Edits to an antibody Fv against a PUA-like domain protein

The starting design was an antibody Fv modelled against an rRNA small subunit methyltransferase F RNA-binding PUA-like domain-containing protein, with both its heavy chain (HC) and light chain (LC) at the interface. All structures and binding effects described here were computed, not measured.

Target sequence: MMTEKTRKALEYIEKRFGIGKEVFDGYVIIDNGDIWITTPEAAQLKLKAWKRKGIRLARVFKKGIKMTTAAMQIFSRYAVRNVVQLPDVASVKDFLAGRDIAIHNLEGIEEGQVIVKYGSDILGSALYRNGKLKNQIPKGRRIEI

Starting design: VH: QVQLQESGPGLVKPSETLSLTCTVSGFSIKDNSLHWVRQAPGKGLEWLGVIFPARMEILNTPFTSRLTISVDTSKNQFSLKLSSVTAADTAVYYCARDTETYINHWGQGTLVTVSS VL: EIVLTQSPDFQSVTPKEKVTITCRASQSVLDYLHWYQQKPDQSPKLLIKHADQLSSGIPSRFSGSGSGTDFTLTINSLEAEDAATYYCQQNYKPLLTFGQGTKLEIK

Structure prediction before any mutation:
């Protein structure tokens, strides 16, 4: 049975990114402070072992829900909403270097968490606010263009 | 420049565990998705599994009970262990890197023969 | 499991011919269909990503098309070095799957 926190997290992800709940079919979702996702095999392990083999899907705060960066690395391929296309290779290089990108008047893009793409390549995630993409790319990640 | 290199014993006896290591350079394994793929002689490519940056692994159905993928970030290495091998596990084994949408880098492959 | 079926399994072709290889998915993979080339005794090499996007360093005689369930790899003017086995692969949903392969030989 799904907890209220889990339901809200999945609703946020679907509303924010258009990632339907069926994307998570075949996984095990665990409400343990934050919302975790793992595999059926890992979920059968003793308590702490499943945490090492799973990831946080979402964090739930008093004033909101955030999909985690780790979850976005896996599931952003299903996103159809709040996906920002960078306009040129120069902005891609800046973004991959960890720099914030000044960008305004993105049609159909709401402030908050966004997924950043160039063509079909997913570059990472950002926080869109006040005409700026605040970079959230992990340091060790490299994407070839 | 991105490189992946498989290493391990070329010969494994039936019923034993096949163990391979992939050593990578040009990227950090902790922030990348990493795959194992194999190819039996004269046959097609067979995906074995992936391990994601947060150490969640997904294994192909025939291998869920006998395959383990593990990561050693301090050595920039990841490994596979395949238990209870038979001659059907004779193949070239590839490690590979995925950048969220497609596998874009492959190791050179290493042949493992399962024979008495 | 998403099954990818390639056609043909094998084709003997003449240089400078146009070659078409198809890949059909058992359910939609959107554009998460990729093509790999594997020459004898070599590892696979990415040719086409996302159905129709040419990978860096791949000659323009290669092209891809399709979406959903039906995909095509085209070699517009075959060269001798294109003798290889070609695989389609989807990563839309776990589990990842490959097509069975299409072997091209030069007459």
């Amino acid at each position: 049975m799904m907890t209220e926190k889990t339901r809200k997290a999945l609703e946020y992800i679907e509303k924010r990114f258009g990632i339907g709940k069926e994307v998570f079919d075949g996984y095990v979702i665990i409400d343990n402070g934050d919302i975790w996702i793992t595999t059926p095999e890992a979920a059968q392990l003793k308590l702490k072992a499943w945490k090492r083999k799973g990831i946080r899907l979402a964090r739930v705060f008093k004033k909101g829900i955030k999909m985690t960066t780790a979850a976005m690395q896996i599931f952003s391929r299903y996103a159809v909403r709040n996906v920002v296309q960078l306009p040129d290779v120069a902005s891609v290089k800046d973004f991959l270097a960890g720099r914030d990108i000044a960008i305004h008047n993105l049609e159909g893009i709401e402030e908050g968490q966004v997924i950043v793409k160039y063509g079909s390549d997913i570059l990472g995630s950002a926080l869109y606010r006040n005409g700026k993409l605040k970079n959230q790319i992990p340091k060790g990640r490299r994407i070839e263009i | 420049q991105v490189q992946l290199q498989e290493s391990g014993p070329g010969l494994v006896k039936p019923s034993e565990t096949l163990s391979l290591t992939c050593t990578v350079s040009g990227f950090s394994i902790k922030d990348n998705s990493l795959h194992w793929v194999r190819q039996a002689p004269g046959k097609g490519l067979e995906w074995l599994g992936v391990i994601f940056p947060a150490r969640m692994e997904i294994l192909n159905t025939p291998f869920t009970s006998r395959l383990t993928i593990s990561v050693d970030t301090s050595k920039n290495q990841f490994s596979l262990k395949l238990s209870s091998v038979t001659a059907a596990d004779t193949a070239v084994y590839y490690c590979a890197r995925d950048t969220e949408t497609y596998i874009n880098h492959w190791g050179q492959g290493t042949l493992v023969t399962v024979s008495s | 499991e998403i099954v990818l079926t390639q056609s043909p399994d094998f084709q003997s072709v003449t240089p400078k011919e146009k070659v078409t290889i198809t890949c059909r998915a058992s359910q939609s993979v959107l554009d998460y269909l990729h093509w790999y080339q594997q020459k004898p005794d070599q590892s696979p090499k990415l040719l086409i990503k996302h159905a129709d996007q040419l990978s860096s360093g791949i000659p323009s005689r290669f092209s891809g098309s399709g979406s959903g369930t039906d995909f095509t790899l085209t070699i517009n003017s075959l060269e001798a070095e294109d003798a290889a086995t070609y695989y389609c692969q989807q990563n839309y949903k776990p589990l990842l799957t490959f097509g069975q392969g299409t072997k091209l030989e030069i007459k």

Numbering is sequential along each chain. Antibody residues are marked HC or LC, and all others belong to the target.

At the start, CDR-H2 laid HC Phe52, HC Ala54, HC Met56 and HC Ile58 across a hydrophobic patch that included Tyr27, Ile55 and Ile74. In CDR-H3, HC Glu100 formed a salt bridge with Arg141. LC Tyr32 and LC Tyr92 rested against Arg77 and Tyr78, respectively.

The first design, HC E100K + LC Y32L, was predicted to leave binding about the same. HC Lys100 gave up the salt bridge with Arg141 and the contacts with Gln73 and Arg77, hydrogen bonding to the Ile122 backbone instead. LC Leu32 lost the tyrosine's hydrogen bond to the Arg77 backbone but lay against Arg77 and Tyr78. Gains and losses may have cancelled, and the starting design was kept.

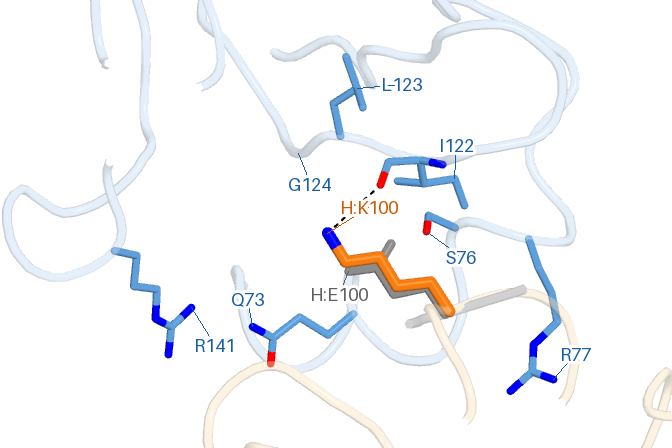
HC E100K is shown with the old side chain gray, the new one orange and target residues, including Gln73, Arg77, Ile122 and Arg141, blue. These views use one predicted model apiece and draw its polar contacts as dashes; the text follows the consensus of the predictions, so the two can differ.

LC Q53E was predicted to boost binding and became the best design so far. In CDR-L2, the glutamine had hydrogen bonded to Ser120, whereas the glutamate made no lasting contact with the target. The edit added a negative charge, but the contacts did not explain the gain.

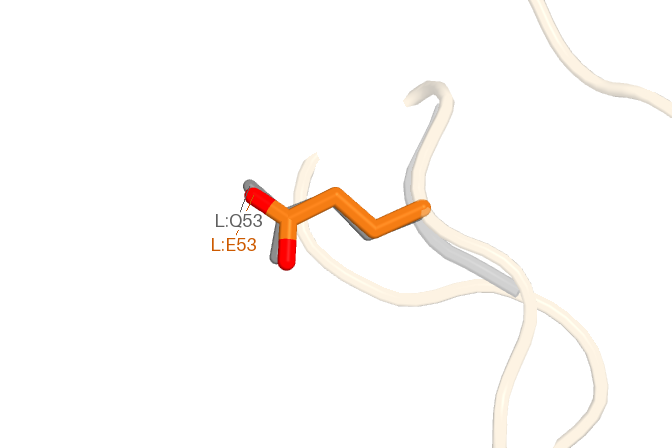
LC Q53E is shown with the old binder laid onto the new pose and no target residue close enough to draw.

Adding HC D31S + HC D98E boosted predicted binding again, and both edits were carried forward. HC Asp31 had by now only grazed Gln73, and HC Ser31 settled against Asp121. HC Glu98 kept the aspartate's salt bridge with Arg77 and also lay against that residue, plausibly through its extra methylene. CDR-H2 gained contacts too, with HC Phe52 reaching Arg77, HC Ala54 reaching Ala70 and HC Met56 reaching Ile74. Neither edit could be credited alone.

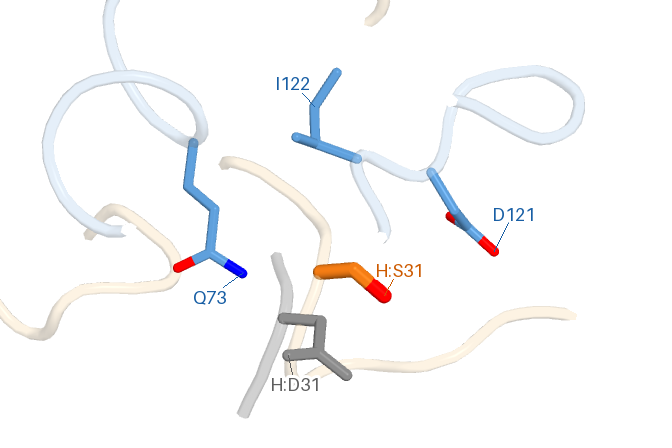
HC D31S is shown with Gln73, Asp121 and Ile122.

HC P53L + HC R55Y was predicted to diminish binding sharply and was dropped. HC Leu53 extended the proline's contact with Gln73 to Ala70 and Ile74, while HC Tyr55 met Lys53 and Ile55 where the arginine had held nothing steadily. However, HC Ala54 lost Ala70 and HC Met56 lost Ile74. The new side chains may have won their contacts by unseating the rest of the loop.

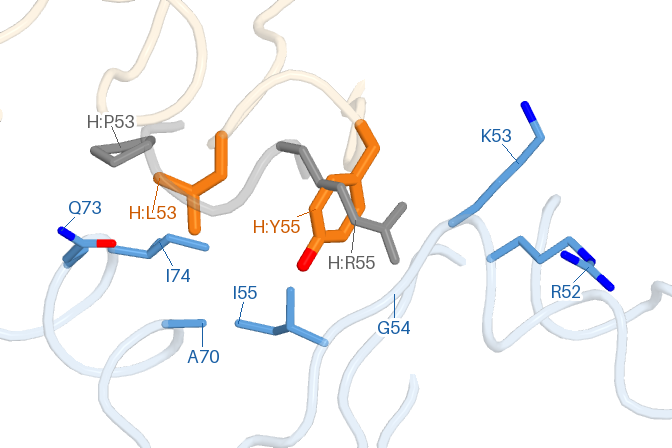
HC P53L + HC R55Y is shown with Lys53, Ile55, Ala70, Gln73 and Ile74.

With HC T99E, predicted binding was essentially unchanged. Threonine and glutamate both leaned on Ser120 from CDR-H3, and the added charge found no salt-bridge partner. The threonine stayed.

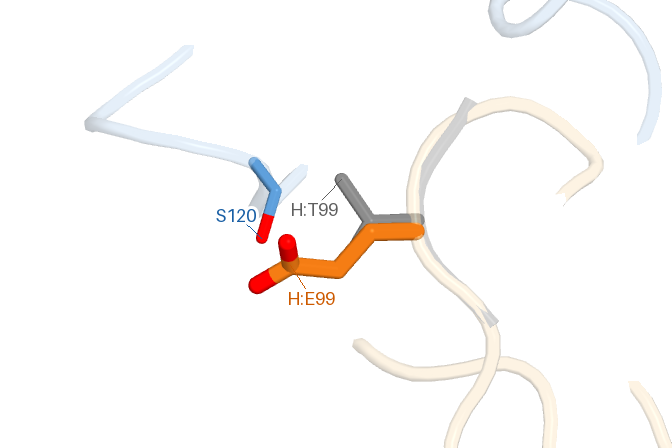
HC T99E is shown beside Ser120.

The design with HC T101Y + LC K93Y had greatly diminished predicted binding. HC Thr101 had nestled against Arg77 and Tyr78, and LC Lys93 had formed a salt bridge with Asp25. The new design could not be placed reliably on the target, so its contacts were unknown. Crowding in CDR-H3 and loss of the charge pair were both possible causes.

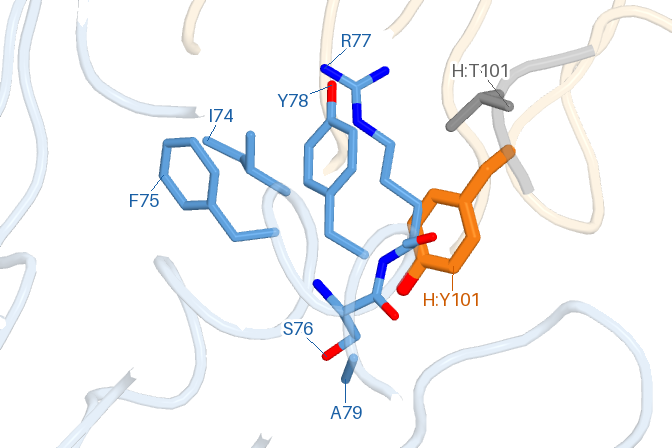
HC T101Y is laid onto the earlier design's pose, near Ile74, Arg77 and Tyr78.

HC P53E + LC Y92R was also predicted to diminish binding greatly. HC Glu53 reached beyond Gln73 to Ala70 and Ile74 and formed a salt bridge with Arg141, but its CDR-H2 neighbours lost their recently gained contacts with Ala70, Ile74 and Arg77. LC Arg92 retained the backbone hydrogen bond to Tyr78 but not the tyrosine's contact with Val23. A new charge pair apparently could not make up for the lost packing.

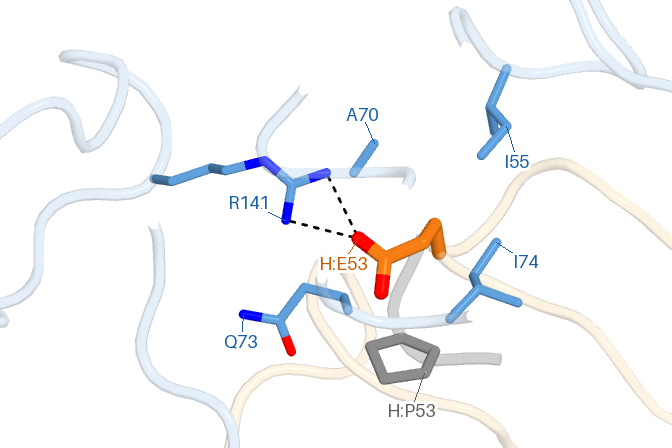
HC P53E is shown with Ala70, Gln73, Ile74 and Arg141.

Next, HC S28T + LC Y32H diminished predicted binding. Neither HC Ser28 nor its replacement held a steady contact. In CDR-L1, LC Tyr32 had rested on Tyr78, which the smaller, more polar histidine only brushed. Weaker ring packing was a plausible cause, though the edits were not separated.

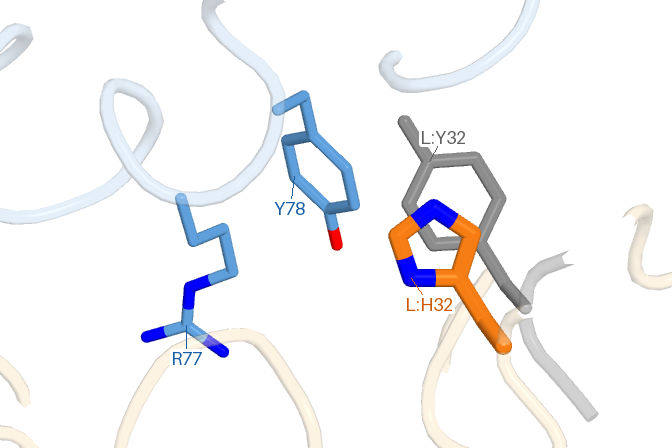
LC Y32H is shown with Arg77 and Tyr78.

HC F52V + LC Y92W was predicted to diminish binding by a wide margin. HC Phe52 had spanned Ile74 and Arg77, but the shorter valine reached only Ile74. LC Trp92 kept the backbone hydrogen bond and lay against Tyr78 instead of Val23. Elsewhere, CDR-H2 traded contacts at Ala70 and Ile74 for others at Thr38, Lys53 and Ile55, suggesting a shift away from the target's helix.

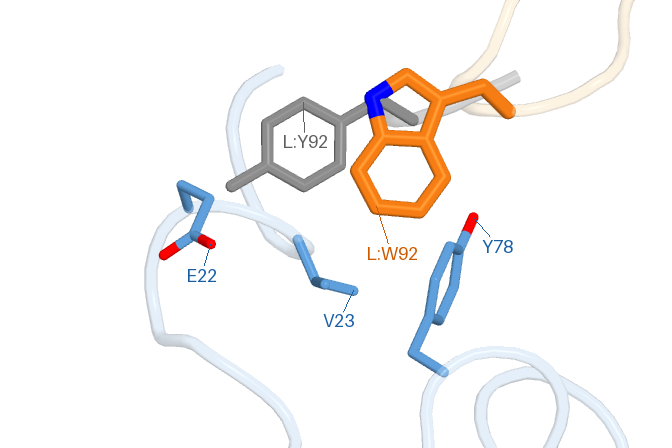
LC Y92W is shown with Glu22, Val23 and Tyr78.

On its own, LC N91G diminished predicted binding. The backbone hydrogen bond from this CDR-L3 position to Tyr78 survived, and the HC even gained contacts with Arg77 and Thr38, so the contacts did not account for the result. Glycine may have made the loop too flexible.

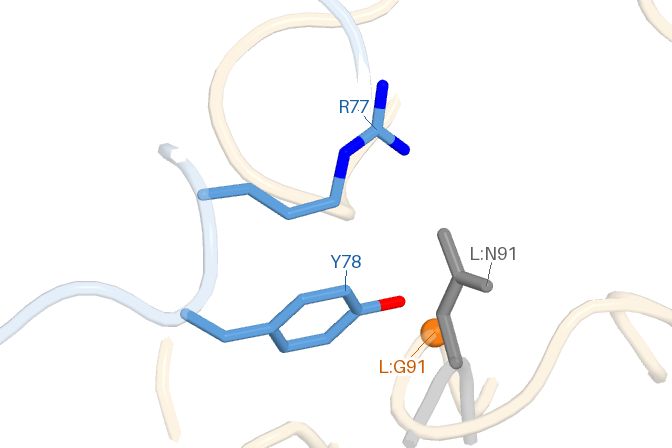
LC N91G is shown with Arg77 and Tyr78.

Predicted binding was likewise diminished by HC S28R + LC Y32L. HC Arg28 just reached Ile143, where the serine had no partner, and LC Leu32 kept only a trace of the tyrosine's contact with Tyr78. HC Thr101 and LC Asn91 also lost their hold on Tyr78. The same leucine had appeared in the first design without a net cost, so its effect may depend on the pose or the accompanying edit.

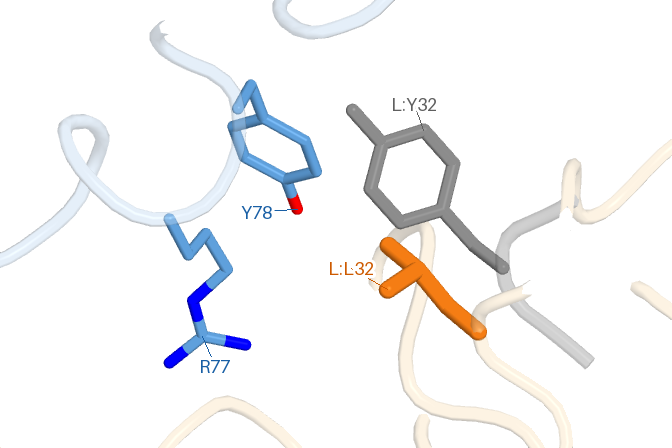
LC Y32L is shown with Arg77 and Tyr78.

HC F52Y + LC Y32R was predicted to diminish binding severely. The original rings had covered Ile74, Arg77 and Tyr78, and no dependable pose emerged for their replacements. A hydroxyl beside hydrophobic Ile74 or a positive charge near Arg77 could each have been unfavorable.

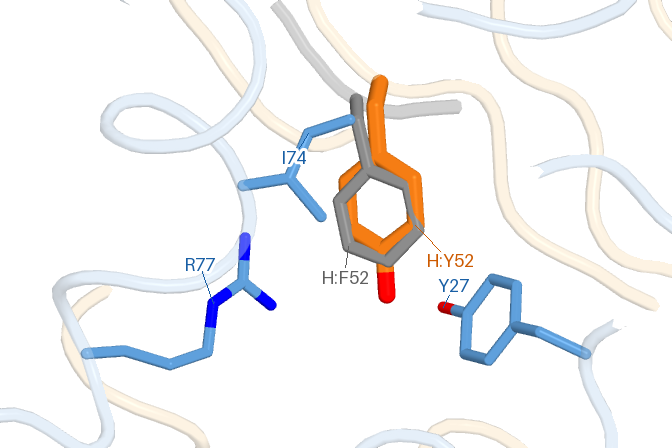
HC F52Y is shown with Tyr27, Ile74 and Arg77.

For HC F52R + HC A54N, predicted binding was again greatly diminished. HC Phe52 had lain against Ile74 and Arg77, and HC Ala54 against Ala70. The new design's placement was too uncertain to assign contacts, but a charged side chain and a larger polar one probably suited this close, largely nonpolar fit poorly.

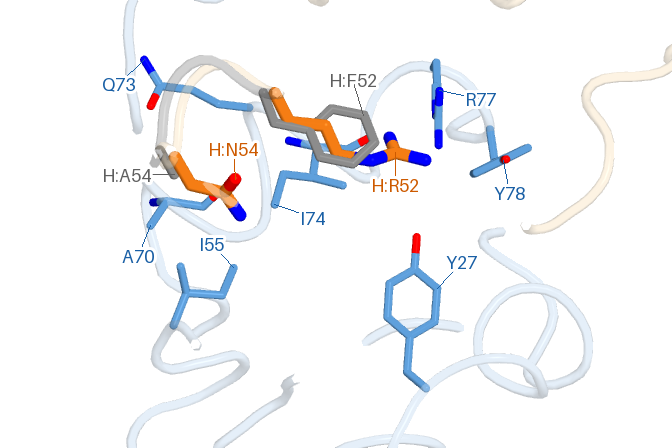
HC F52R + HC A54N is laid onto the earlier design's pose, near Ala70, Ile74 and Arg77.

The pair HC M56L + LC Y32V was predicted to diminish binding steeply. Flexible HC Met56 had bridged Tyr27 and Ile74, whereas the branched leucine held only Ile74. LC Val32 lost the contact with Tyr78. Both replacements were hydrophobic, which suggested that reach and shape mattered as well.

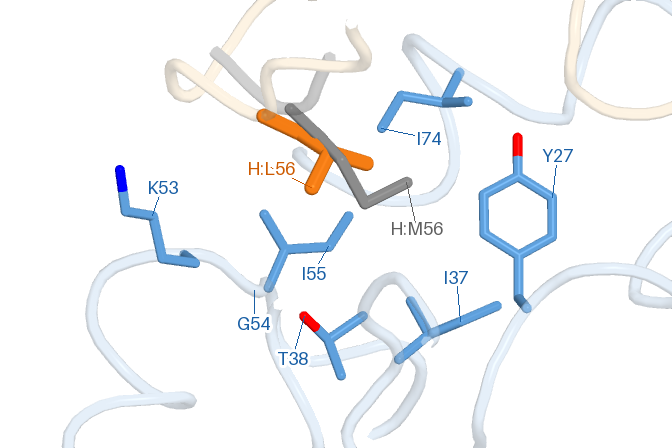
HC M56L is shown with Tyr27, Ile55 and Ile74.

HC S31N made no appreciable difference to predicted binding. In CDR-H1, the serine's contact with Asp121 gave way to a hydrogen bond from asparagine to Gln73, apparently an even exchange. The serine was retained.

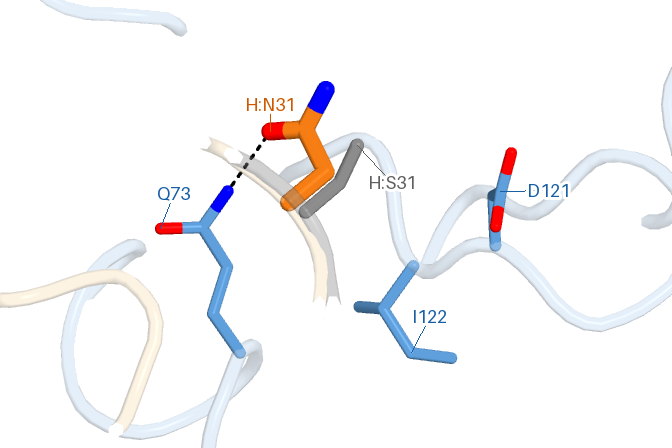
HC S31N is shown with Gln73, Asp121 and Ile122.

Combining HC F52Y + LC Y32M diminished predicted binding. HC Tyr52 kept Ile74 but lost Arg77. LC Met32 still lay against Tyr78 and LC Tyr92 joined it there, yet HC Thr101 and LC Asn91 lost their contacts with that residue. The setback was smaller than with HC F52Y + LC Y32R, suggesting that methionine was the better tolerated substitute for LC Tyr32.

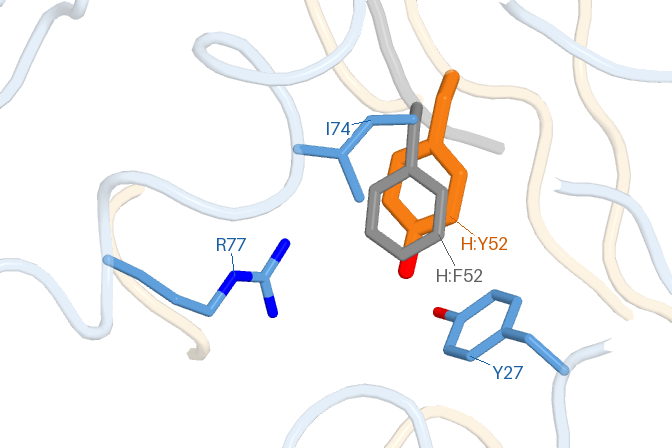
HC F52Y is shown beside Tyr27, Ile74 and Arg77.

HC E57H + HC I58V was predicted to boost binding, and both edits were kept. HC His57, like the glutamate before it, only skimmed Thr39, and HC Val58 preserved the contact with Tyr27. Elsewhere, LC Tyr92 gained Glu22 and HC Thr99 lost Ser120. Removing a negative charge or trimming the side chain may have helped CDR-H2 settle, but the contacts gave no clear explanation.

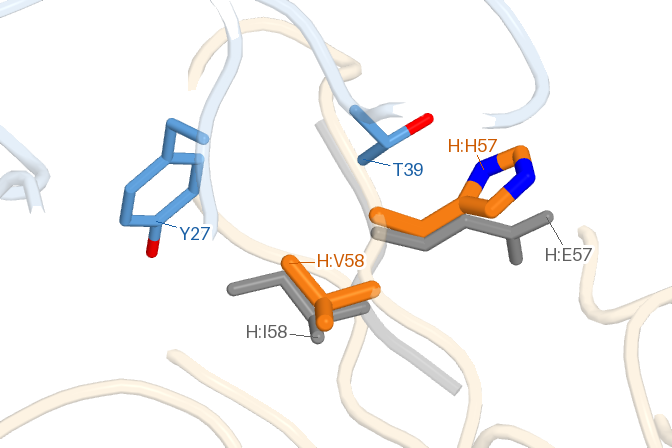
HC E57H + HC I58V is shown with Tyr27 and Thr39.

That design was the best overall. It carried HC D31S + HC E57H + HC I58V + HC D98E + LC Q53E, had a confidently modelled interface, and was predicted to bind far better than the start.

Final design: VH: QVQLQESGPGLVKPSETLSLTCTVSGFSIKSNSLHWVRQAPGKGLEWLGVIFPARMHVLNTPFTSRLTISVDTSKNQFSLKLSSVTAADTAVYYCARETETYINHWGQGTLVTVSS VL: EIVLTQSPDFQSVTPKEKVTITCRASQSVLDYLHWYQQKPDQSPKLLIKHADELSSGIPSRFSGSGSGTDFTLTINSLEAEDAATYYCQQNYKPLLTFGQGTKLEIK

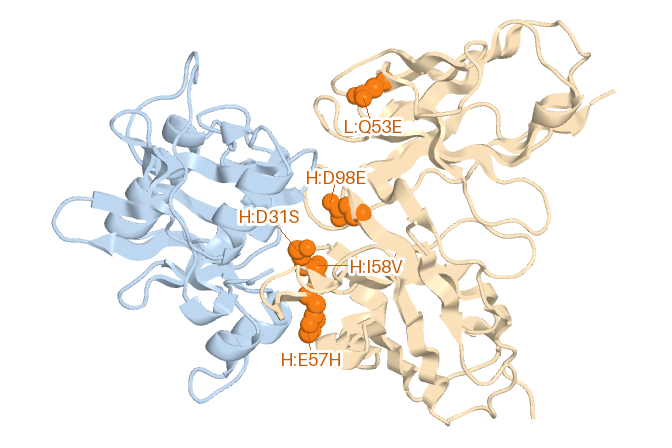
The whole final complex is shown with the target pale blue, the binder pale orange and the side chains that differ from the start as orange spheres.

For this target, the predictions favored a binder centred on the helical surface formed by Ala70, Gln73, Ile74, Arg77 and Tyr78. CDR-H2 fitted best with aromatic HC Phe52, compact HC Pro53 and HC Ala54, and long, flexible HC Met56, with hydrophobic HC Val58 on Tyr27. CDR-H3 supplied acidic HC Glu98 for Arg77, acidic HC Glu100 for Lys117, and small HC Thr101 against Arg77 and Tyr78. The favored LC held Tyr78 through the ring of LC Tyr32 and the backbones of LC Asn91 and LC Tyr92, covered Glu22 and Val23 with LC Tyr92, and paired basic LC Lys93 with Asp25.

The predictions argued against glycine in place of LC Asn91. With less certainty, because the edits came in pairs, they also disfavored replacing those aromatic rings, shortening HC Met56, enlarging the compact interface residues or removing the charge of LC Lys93. They favored modest edits that preserved the central packing over new contacts made at its expense.